User: A phenylalanine on a target helix meets both of my minibinder's interface helices. The target is a putative GNAT family N-acyltransferase from Abyssicoccus albus.

Target sequence: MSNKVQQANTFVLFGHCVRIRFEVFVMEQNVPSHEELTGQEDEFIHFIAQDTTSKDYIGTALYEVIDDQIIHIRRVAVSKSHRNQGIGQMLIDYIEQFARTKGFKVSELDAQVQAIPFYEKLGYVVDSDVFLDAGIEHRTMKKDLQ

Starting binder, 67 residues: MSDEEAYREAMAVVSFLIAQAYKKGNMTDENLEFLERFIRETITNPELADAAVDEVRSRFRRLRARQ

The two are predicted to dock like this:
């Protein structure tokens, strides 16, 4: 049961990121594909998690560069069969270290309010009032990358 | 999701991926095989999956020939 995360910097790796997002957001959560996939995918840095025993790709996340100091993590998705195994944390930890090596100082994300305790355990701190996105309450959270 | 909706959504994703491959000069046989697998894993109706694969192969090869 070993997993690894890497930047998805080939067509096939990117294609698996898109497949996982399709399975999670489009198929499970009924997000229309045109809302899930935008013309901005080339502007994002994509990451993928692989189960190295089965060779299956099982999780993905991305970040957007906000400015030369700040990234914003989005689209964290883990395949249904591999949830609750720490893969989401693994993706976030990898992205933070990757961003550190690129000189970024802050990581931010938008958390559903019930997920705030999870991100607090990862070192994130709430940094906004509550706002609605698709009718669900969210708050922006930030973490210093050091 | 109905068979028609699954077909429509999967083909929208595949069209996006073909455009990405074309833009980056990645119109390889390996990438076409990936798109075919994506279709067969996503579209469970076998007749619709066969039709989608045929359409994707034709479109992919036609675009590749223009590079």
């Amino acid at each position: 049961m070993s997993n690894k995360v890497q930047q998805a910097n080939t067509f096939v790796l990117f294609g698996h990121c898109v497949r996982i997002r399709f399975e999670v957001f489009v198929m499970e959560q009924n997000v229309p594909s045109h809302e899930e996939l935008t013309g901005q995918e080339d502007e994002f840095i994509h990451f993928i998690a692989q189960d190295t025993t089965s060779k299956d790709y099982i999780g993905t996340a991305l970040y957007e560069v906000i400015d030369d100091q700040i990234i914003h993590i989005r689209r964290v998705a883990v395949s249904k069969s591999h949830r609750n195994q720490g893969i989401g944390q693994m993706l976030i930890d990898y992205i933070e270290q990757f961003a550190r090596t690129k000189g970024f100082k802050v990581s931010e994300l938008d958390a559903q309010v019930q997920a705030i305790p999870f991100y607090e355990k990862l070192g994130y701190v709430v940094d906004s009032d509550v706002f609605l996105d698709a009718g669900i309450e969210h708050r922006t959270m930030k973490k210093d990358l050091q | 999701m109905s068979d028609e909706e699954a077909y429509r959504e999967a083909m929208a994703v595949v069209s996006f991926l073909i455009a990405q491959a074309y833009k980056k000069g990645n119109m390889t046989d390996e990438n076409l095989e990936f798109l075919e697998r994506f279709i067969r894993e996503t579209i469970t109706n076998p007749e619709l999956a066969d039709a989608a694969v045929d359409e994707v192969r034709s479109r992919f090869r036609r675009l590749r020939a223009r590079q």

How do they fit together?

Advisor: That residue is target Phe22, flanked by Glu9 and Val13 from the binder's first helix and Phe38 and Thr42 from its second. The first helix also covers target Phe11, Phe14 and Leu37, and makes polar contacts with target Ser33 and Asp42. All structures and binding effects here are computed estimates that experiments would have to confirm. Each design is compared with the incumbent, the best one so far.

User: Verdict on Phe16→Asn/Glu30→Leu?

Advisor: Strongly detrimental, by prediction. Binder Phe16, in the first helix, lies against target Phe14, Leu37 and Glu41, while binder Glu30, in the second, only grazes target Val12. The mutant cannot be placed reliably on the target, so its contacts are unknown. Trading a ring for a small polar amide may cost hydrophobic packing, but neither mutation can be blamed alone.

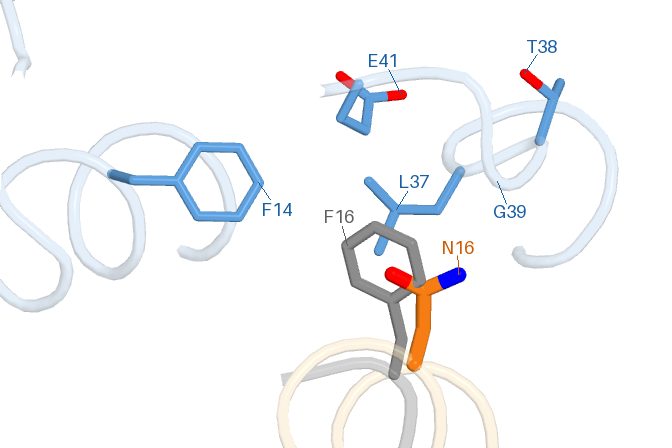
Phe16→Asn near target Phe14, Leu37 and Glu41, with the old side chain gray, the new one orange and target residues blue. The close-ups each come from a single predicted structure, whose polar contacts are dashed; the text follows the consensus of the predictions, so the two can differ.

User: Suppose Phe34→Asp is introduced. What happens to binding?

Advisor: It is predicted to weaken greatly. Binder Phe34, in the second helix, rests on target Gly15 and His16, where glycine's lack of a side chain plausibly leaves room for a ring. Aspartate meets target Phe11 and Val12 instead, poor company for a charge. Farther away, binder Glu9 loses its hold on target Phe22 and Ser33.

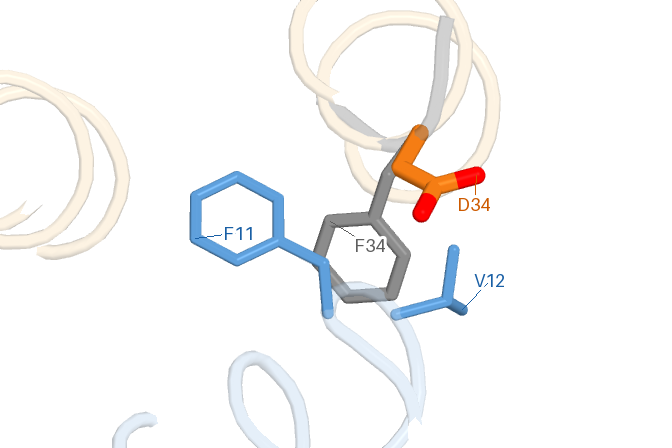
Phe34→Asp beside target Phe11 and Val12, with the old binder overlaid on the new pose.

User: I'm worried Ala12→Tyr might wreck binding. Should I be?

Advisor: No, it is expected to enhance binding greatly. In the binder's first helix, alanine hardly reaches target Ser33. Tyrosine lies against both Ser33 and His34, and the backbone of binder Glu9 gains a hydrogen bond to that serine. The broad ring probably covers surface that a methyl group leaves bare. This design becomes the incumbent.

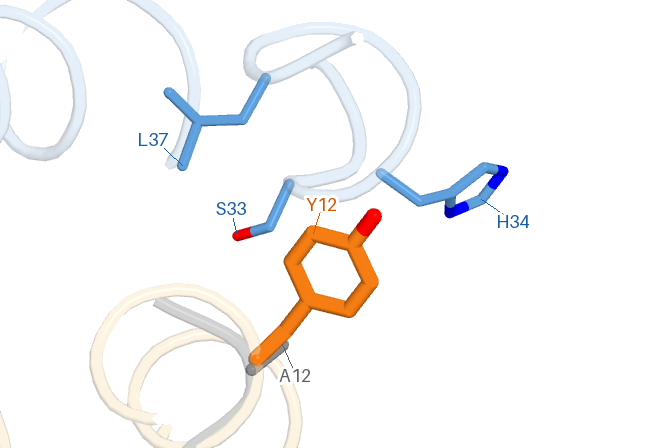
Ala12→Tyr with target Ser33, His34 and Leu37.

User: Does Tyr12→Ser make this a better binder?

Advisor: No, a far worse one in the predictions. Serine hydrogen-bonds to target Ser33 but gives up the ring's packing on Ser33 and His34, and the backbone bond from binder Glu9 disappears. A small hydroxyl side chain seems a poor substitute for an aromatic surface, so Tyr12 stays.

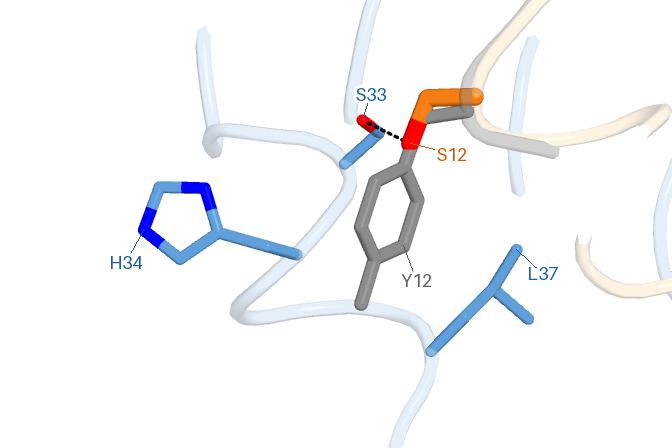
Tyr12→Ser with target Ser33, His34 and Leu37.

User: Does Glu9→Val weaken or strengthen the association?

Advisor: Weakens it sharply, as modelled. Binder Glu9 leans on target Phe22 and Val26 while hydrogen-bonding to the side chain and backbone of target Ser33. Valine keeps only Phe22, presumably because it is short and has no polar tip. Other contacts shift too: binder Tyr12 exchanges target His34 for Phe22 and Leu37, and binder Phe38 leaves target Phe22.

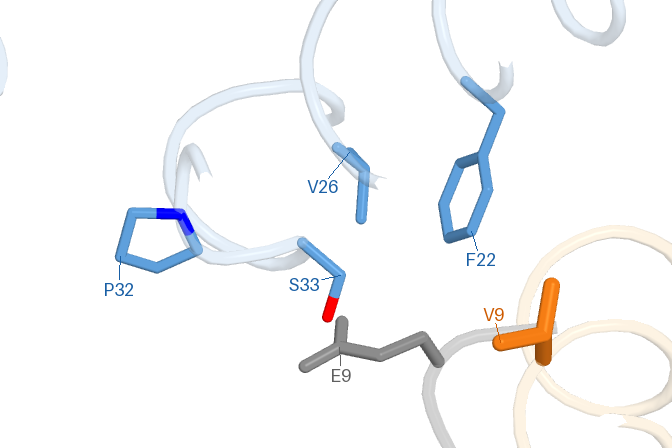
Glu9→Val with target Phe22, Val26, Pro32 and Ser33.

User: Verdict on Tyr12→Thr/Leu17→Tyr?

Advisor: Predicted to be very detrimental. Threonine still touches target Ser33 and His34, though it is much smaller than tyrosine. Binder Leu17, in the first helix, nestles among target Phe11, Phe14 and Val18; its replacement keeps Phe11 but swaps the other two for Gly15. New contacts from neighbouring binder residues to target Phe11 evidently fail to compensate. Either mutation, or both, could be responsible.

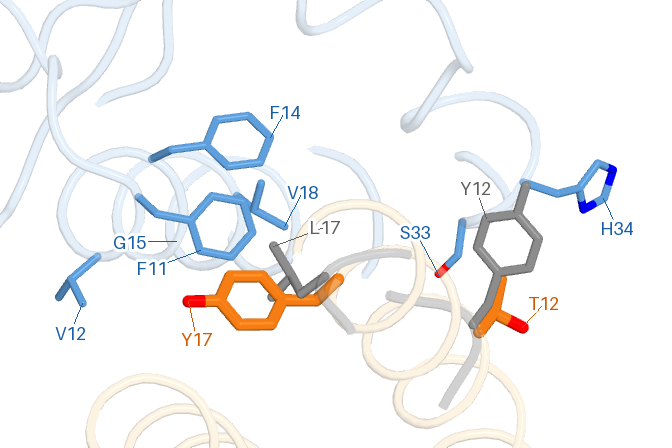
Tyr12→Thr/Leu17→Tyr with target Phe11, Phe14, Gly15, Val18, Ser33 and His34.

User: Suppose the binder carries Tyr12→Asp. What happens then?

Advisor: Computed binding falls steeply. Like serine, aspartate forms a hydrogen bond to target Ser33 while the packing on Ser33 and His34 goes, along with the backbone bond from binder Glu9. The parallel suggests that the missing ring matters more than the added charge.

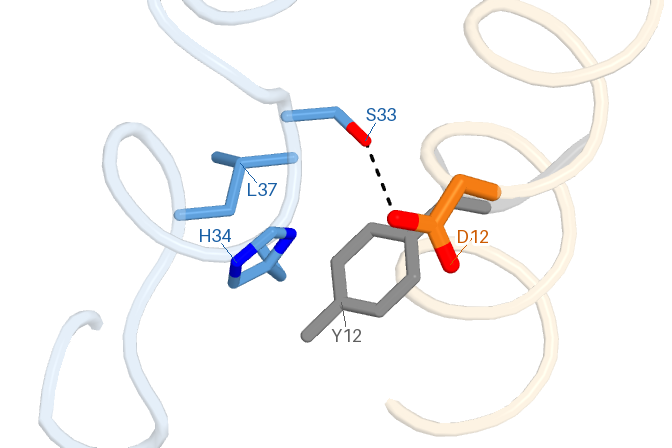
Tyr12→Asp with target Ser33, His34 and Leu37.

User: Should I worry that Leu17→Phe might wreck binding?

Advisor: Yes, binding is predicted to worsen greatly. Phenylalanine behaves as tyrosine does here, touching target Phe11 and Gly15 and losing Phe14 and Val18. Binder Glu41 also ends up near target Glu23, a like charge. A rigid ring probably cannot settle where branched leucine fits, however hydrophobic it is.

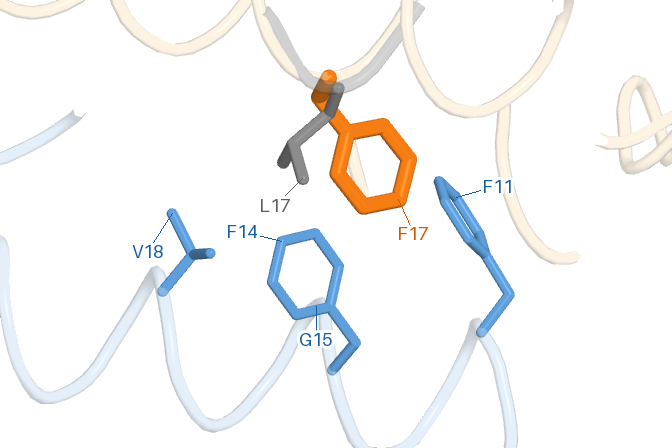
Leu17→Phe with target Phe11, Phe14, Gly15 and Val18.

User: Does Glu9→Gln make the binder better?

Advisor: No, it is predicted to be worse. Glutamine preserves the packing on target Phe22 and Val26 and the side-chain hydrogen bonds to Ser33, losing only the bond from its own backbone. A carboxylate may accept those hydrogen bonds more strongly than a neutral amide does, though the contacts alone do not establish that.

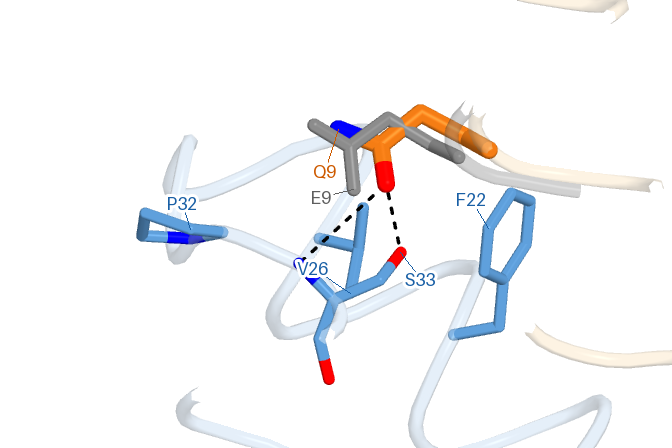
Glu9→Gln with target Phe22, Val26, Pro32 and Ser33.

User: Does Phe16→Val weaken or strengthen the association?

Advisor: Does neither appreciably, as computed. Valine keeps target Leu37 but loses Phe14 and Glu41. Meanwhile binder Tyr12 gains packing on target Leu37 and a hydrogen bond to its backbone, which may compensate, although binder Glu9 loses its backbone bond. The ring at binder position 16 appears dispensable when a hydrophobic side chain remains. With no gain, the incumbent keeps Phe16.

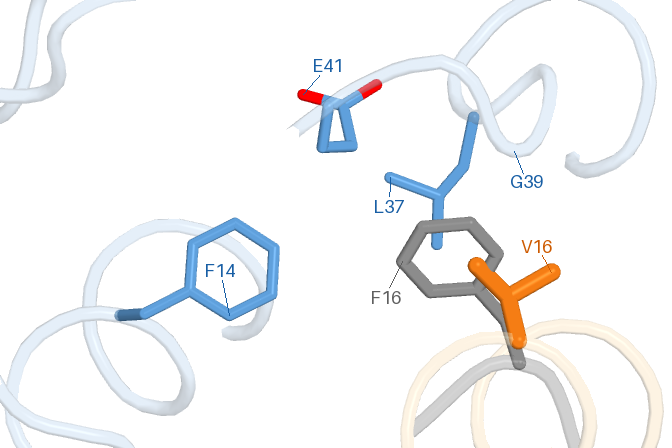
Phe16→Val with target Phe14, Leu37 and Glu41.

User: Verdict on Ala6→Leu?

Advisor: Beneficial, the predictions say. Alanine, early in the binder's first helix, makes no consistent contact with the target. Leucine reaches target Phe22 and Met27, probably extending the buried hydrophobic surface at this end of the interface. The new incumbent carries both Leu6 and Tyr12.

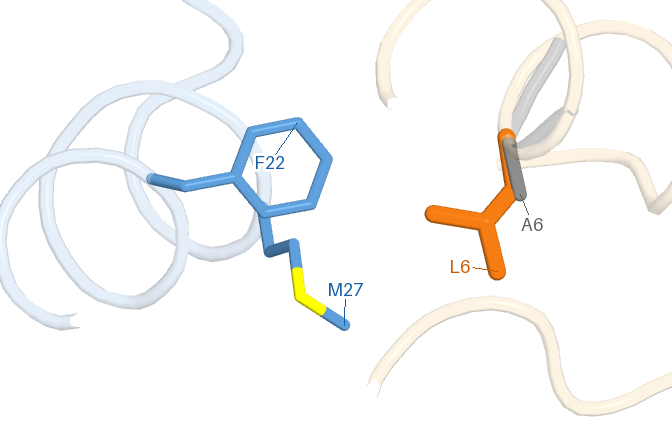
Ala6→Leu with target Phe22 and Met27.

User: Suppose Glu9→Leu/Thr42→Lys goes in. How does binding respond?

Advisor: It is expected to weaken severely. Leucine retains target Phe22 and Val26 but makes no hydrogen bonds to Ser33. At binder position 42, lysine leaves target Phe22 for Arg19 and a salt bridge with Glu23. Binder Leu6 also loses target Phe22. The lost polar anchoring echoes Glu9→Val, but the two mutations' effects cannot be separated.

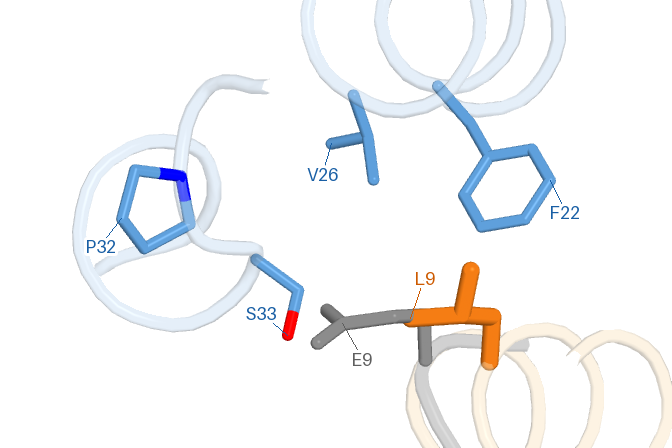
Glu9→Leu with target Phe22, Val26, Pro32 and Ser33.

User: I'm worried about Asn26→Leu. Should I be?

Advisor: No, it seems to leave predicted binding alone. This position lies in the loop between the binder's first two helices, and either side chain only brushes target Phe11. Added hydrophobicity presumably earns little without close packing, so Asn26 stays.

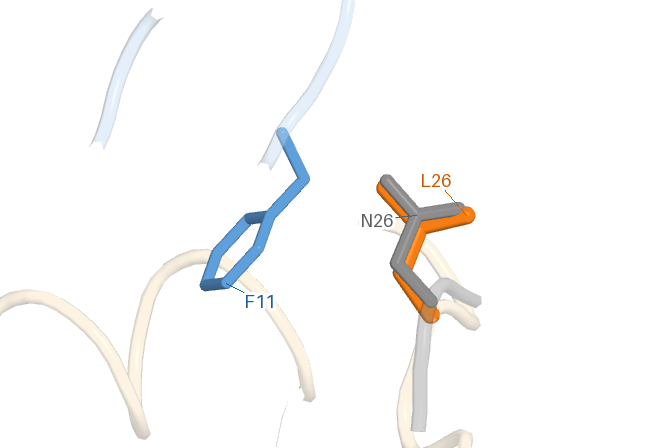
Asn26→Leu with target Phe11.

User: Does Glu9→Asp make this a better binder?

Advisor: No, a worse one, as modelled. Aspartate still touches target Phe22 and Val26 and bonds to the Ser33 side chain. However, the bond to that serine's backbone is lost, as is the one from the binder's backbone. Binder Tyr12 picks up a bond to the backbone of target Leu37, apparently not enough. Since the charge is unchanged, reach seems to matter too.

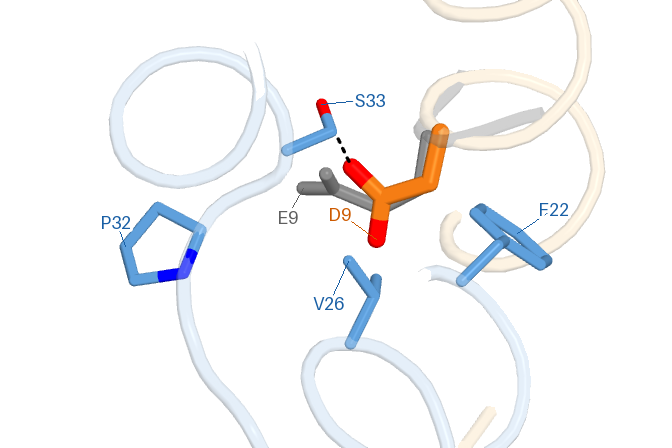
Glu9→Asp with target Phe22, Val26, Pro32 and Ser33.

User: Does Arg59→Lys weaken or strengthen the association?

Advisor: Neither, by prediction. The position is on the binder's third helix, where neither residue keeps any lasting contact with the target, and the positive charge is conserved. The incumbent retains Arg59.

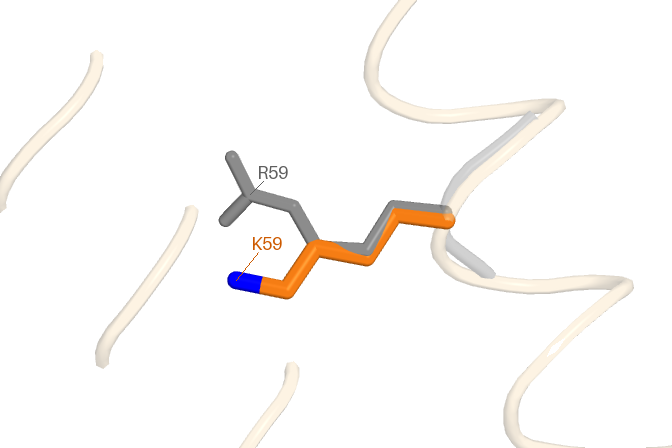
Arg59→Lys, with no target residue near enough to draw.

User: Verdict on Val13→Asn/Lys24→His?

Advisor: Computed to be beneficial. Asparagine keeps valine's contacts with target Phe22 and Leu37, adds Val18 and hydrogen-bonds to Ser33. At the end of the binder's first helix, histidine replaces lysine's salt bridge to target Asp42 with a hydrogen bond. Binder Tyr12, Leu17 and Asn26 gain packing on target Leu37, Gly15 and Phe11 respectively, while binder Glu9 loses its backbone bond. An amide may suit the border between hydrophobic surface and serine, but neither mutation is tested alone. Both join the incumbent.

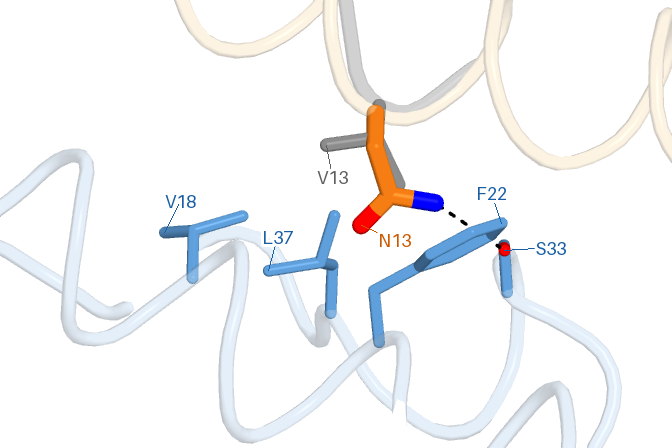
Val13→Asn with target Val18, Phe22, Ser33 and Leu37.

User: Suppose Tyr12→Lys is introduced. What happens to binding?

Advisor: It is predicted to weaken. Tyrosine now spans target Ser33, His34 and Leu37, whereas lysine touches only Ser33. A flexible, charged chain has length but apparently cannot cover the patch as a flat ring does.

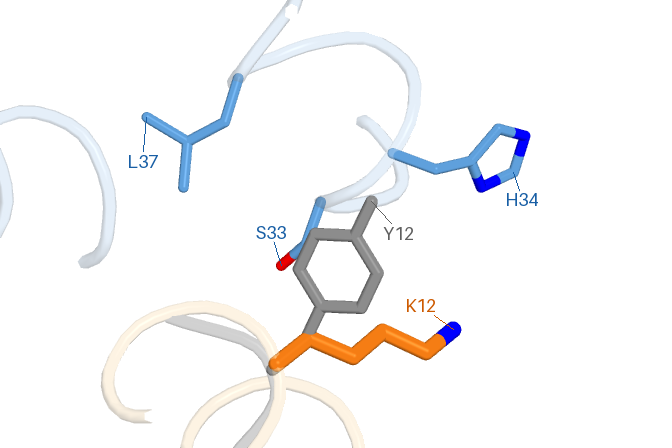
Tyr12→Lys with target Ser33, His34 and Leu37.

User: I'm worried Phe38→Asn/Glu41→Asp might wreck binding. Should I be?

Advisor: No, modelled binding is about the same. In the binder's second helix, Phe38 touches target Val18, Arg19 and Phe22, and asparagine keeps only Arg19. Binder Glu41 skims that arginine, and aspartate has no consistent partner. Binder Asn13 loses target Val18 and Ser33, and binder Leu17 loses target Phe11, though binder Glu9 regains its backbone bond. The contacts do not explain why these losses cost so little. The incumbent stands.

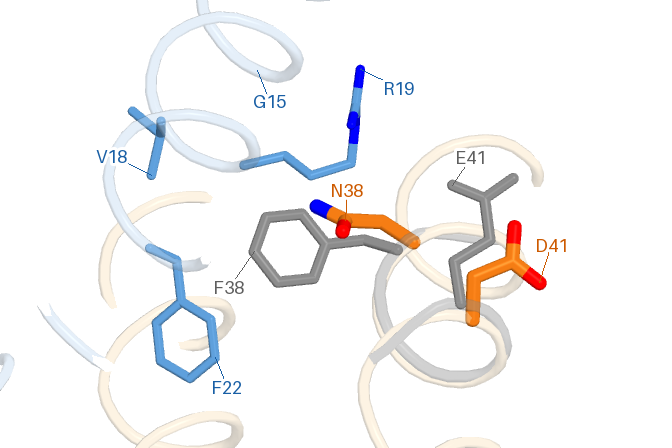
Phe38→Asn/Glu41→Asp with target Gly15, Val18, Arg19 and Phe22.

User: Does Tyr12→Gln make the binder better?

Advisor: No, the prediction is for a worse one. Glutamine reaches target Ser33 and His34 but misses Leu37, and the return of binder Glu9's backbone bond does not make up the difference. A narrow amide probably offers less packing surface than tyrosine, which stays.

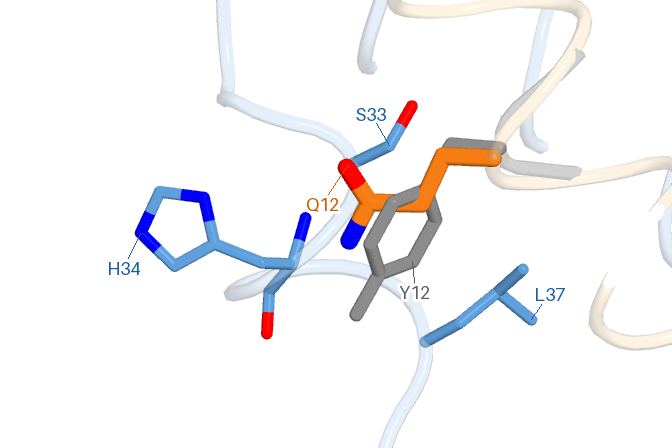
Tyr12→Gln with target Ser33, His34 and Leu37.

User: Which design comes out best overall?

Advisor: The one carrying Ala6→Leu/Ala12→Tyr/Val13→Asn/Lys24→His. It is predicted to bind far better than the start, with a confidently modelled interface.

Its sequence: MSDEELYREAMYNVSFLIAQAYKHGNMTDENLEFLERFIRETITNPELADAAVDEVRSRFRRLRARQ

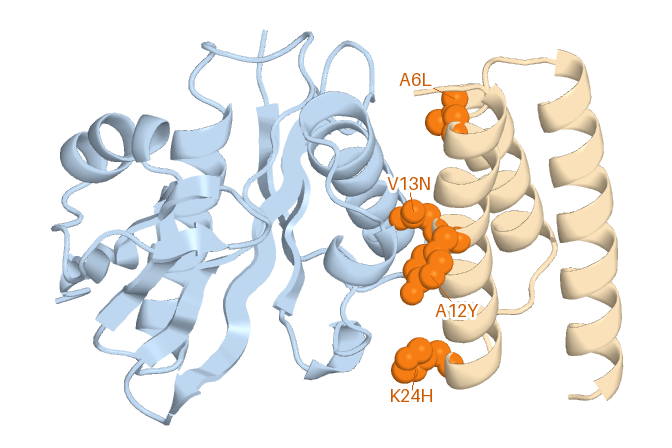
The whole final complex, with the target pale blue, the binder pale orange and the side chains that differ from the start as orange spheres.

User: So what does this target want from a binder?

Advisor: The predictions favor a first helix that combines packing around target Phe22 with hydrogen bonds to target Ser33. On the binder, that means glutamate at position 9, seemingly for both reach and charge, tyrosine at 12 to cover target Ser33, His34 and Leu37, and leucine at 6 to reach target Phe22 and Met27. Binder Asn13 and His24 are favored as a pair. Around target Gly15, the preferred binder residues are leucine at 17 and phenylalanine at 34.

The predictions argue against shortening or neutralizing binder Glu9, replacing Tyr12 with small or flexible side chains, putting a ring at 17, or putting aspartate at 34. They tolerate valine at binder position 16, leucine at 26, lysine at 59 and the Asn38/Asp41 pair, but none brings a clear computed gain.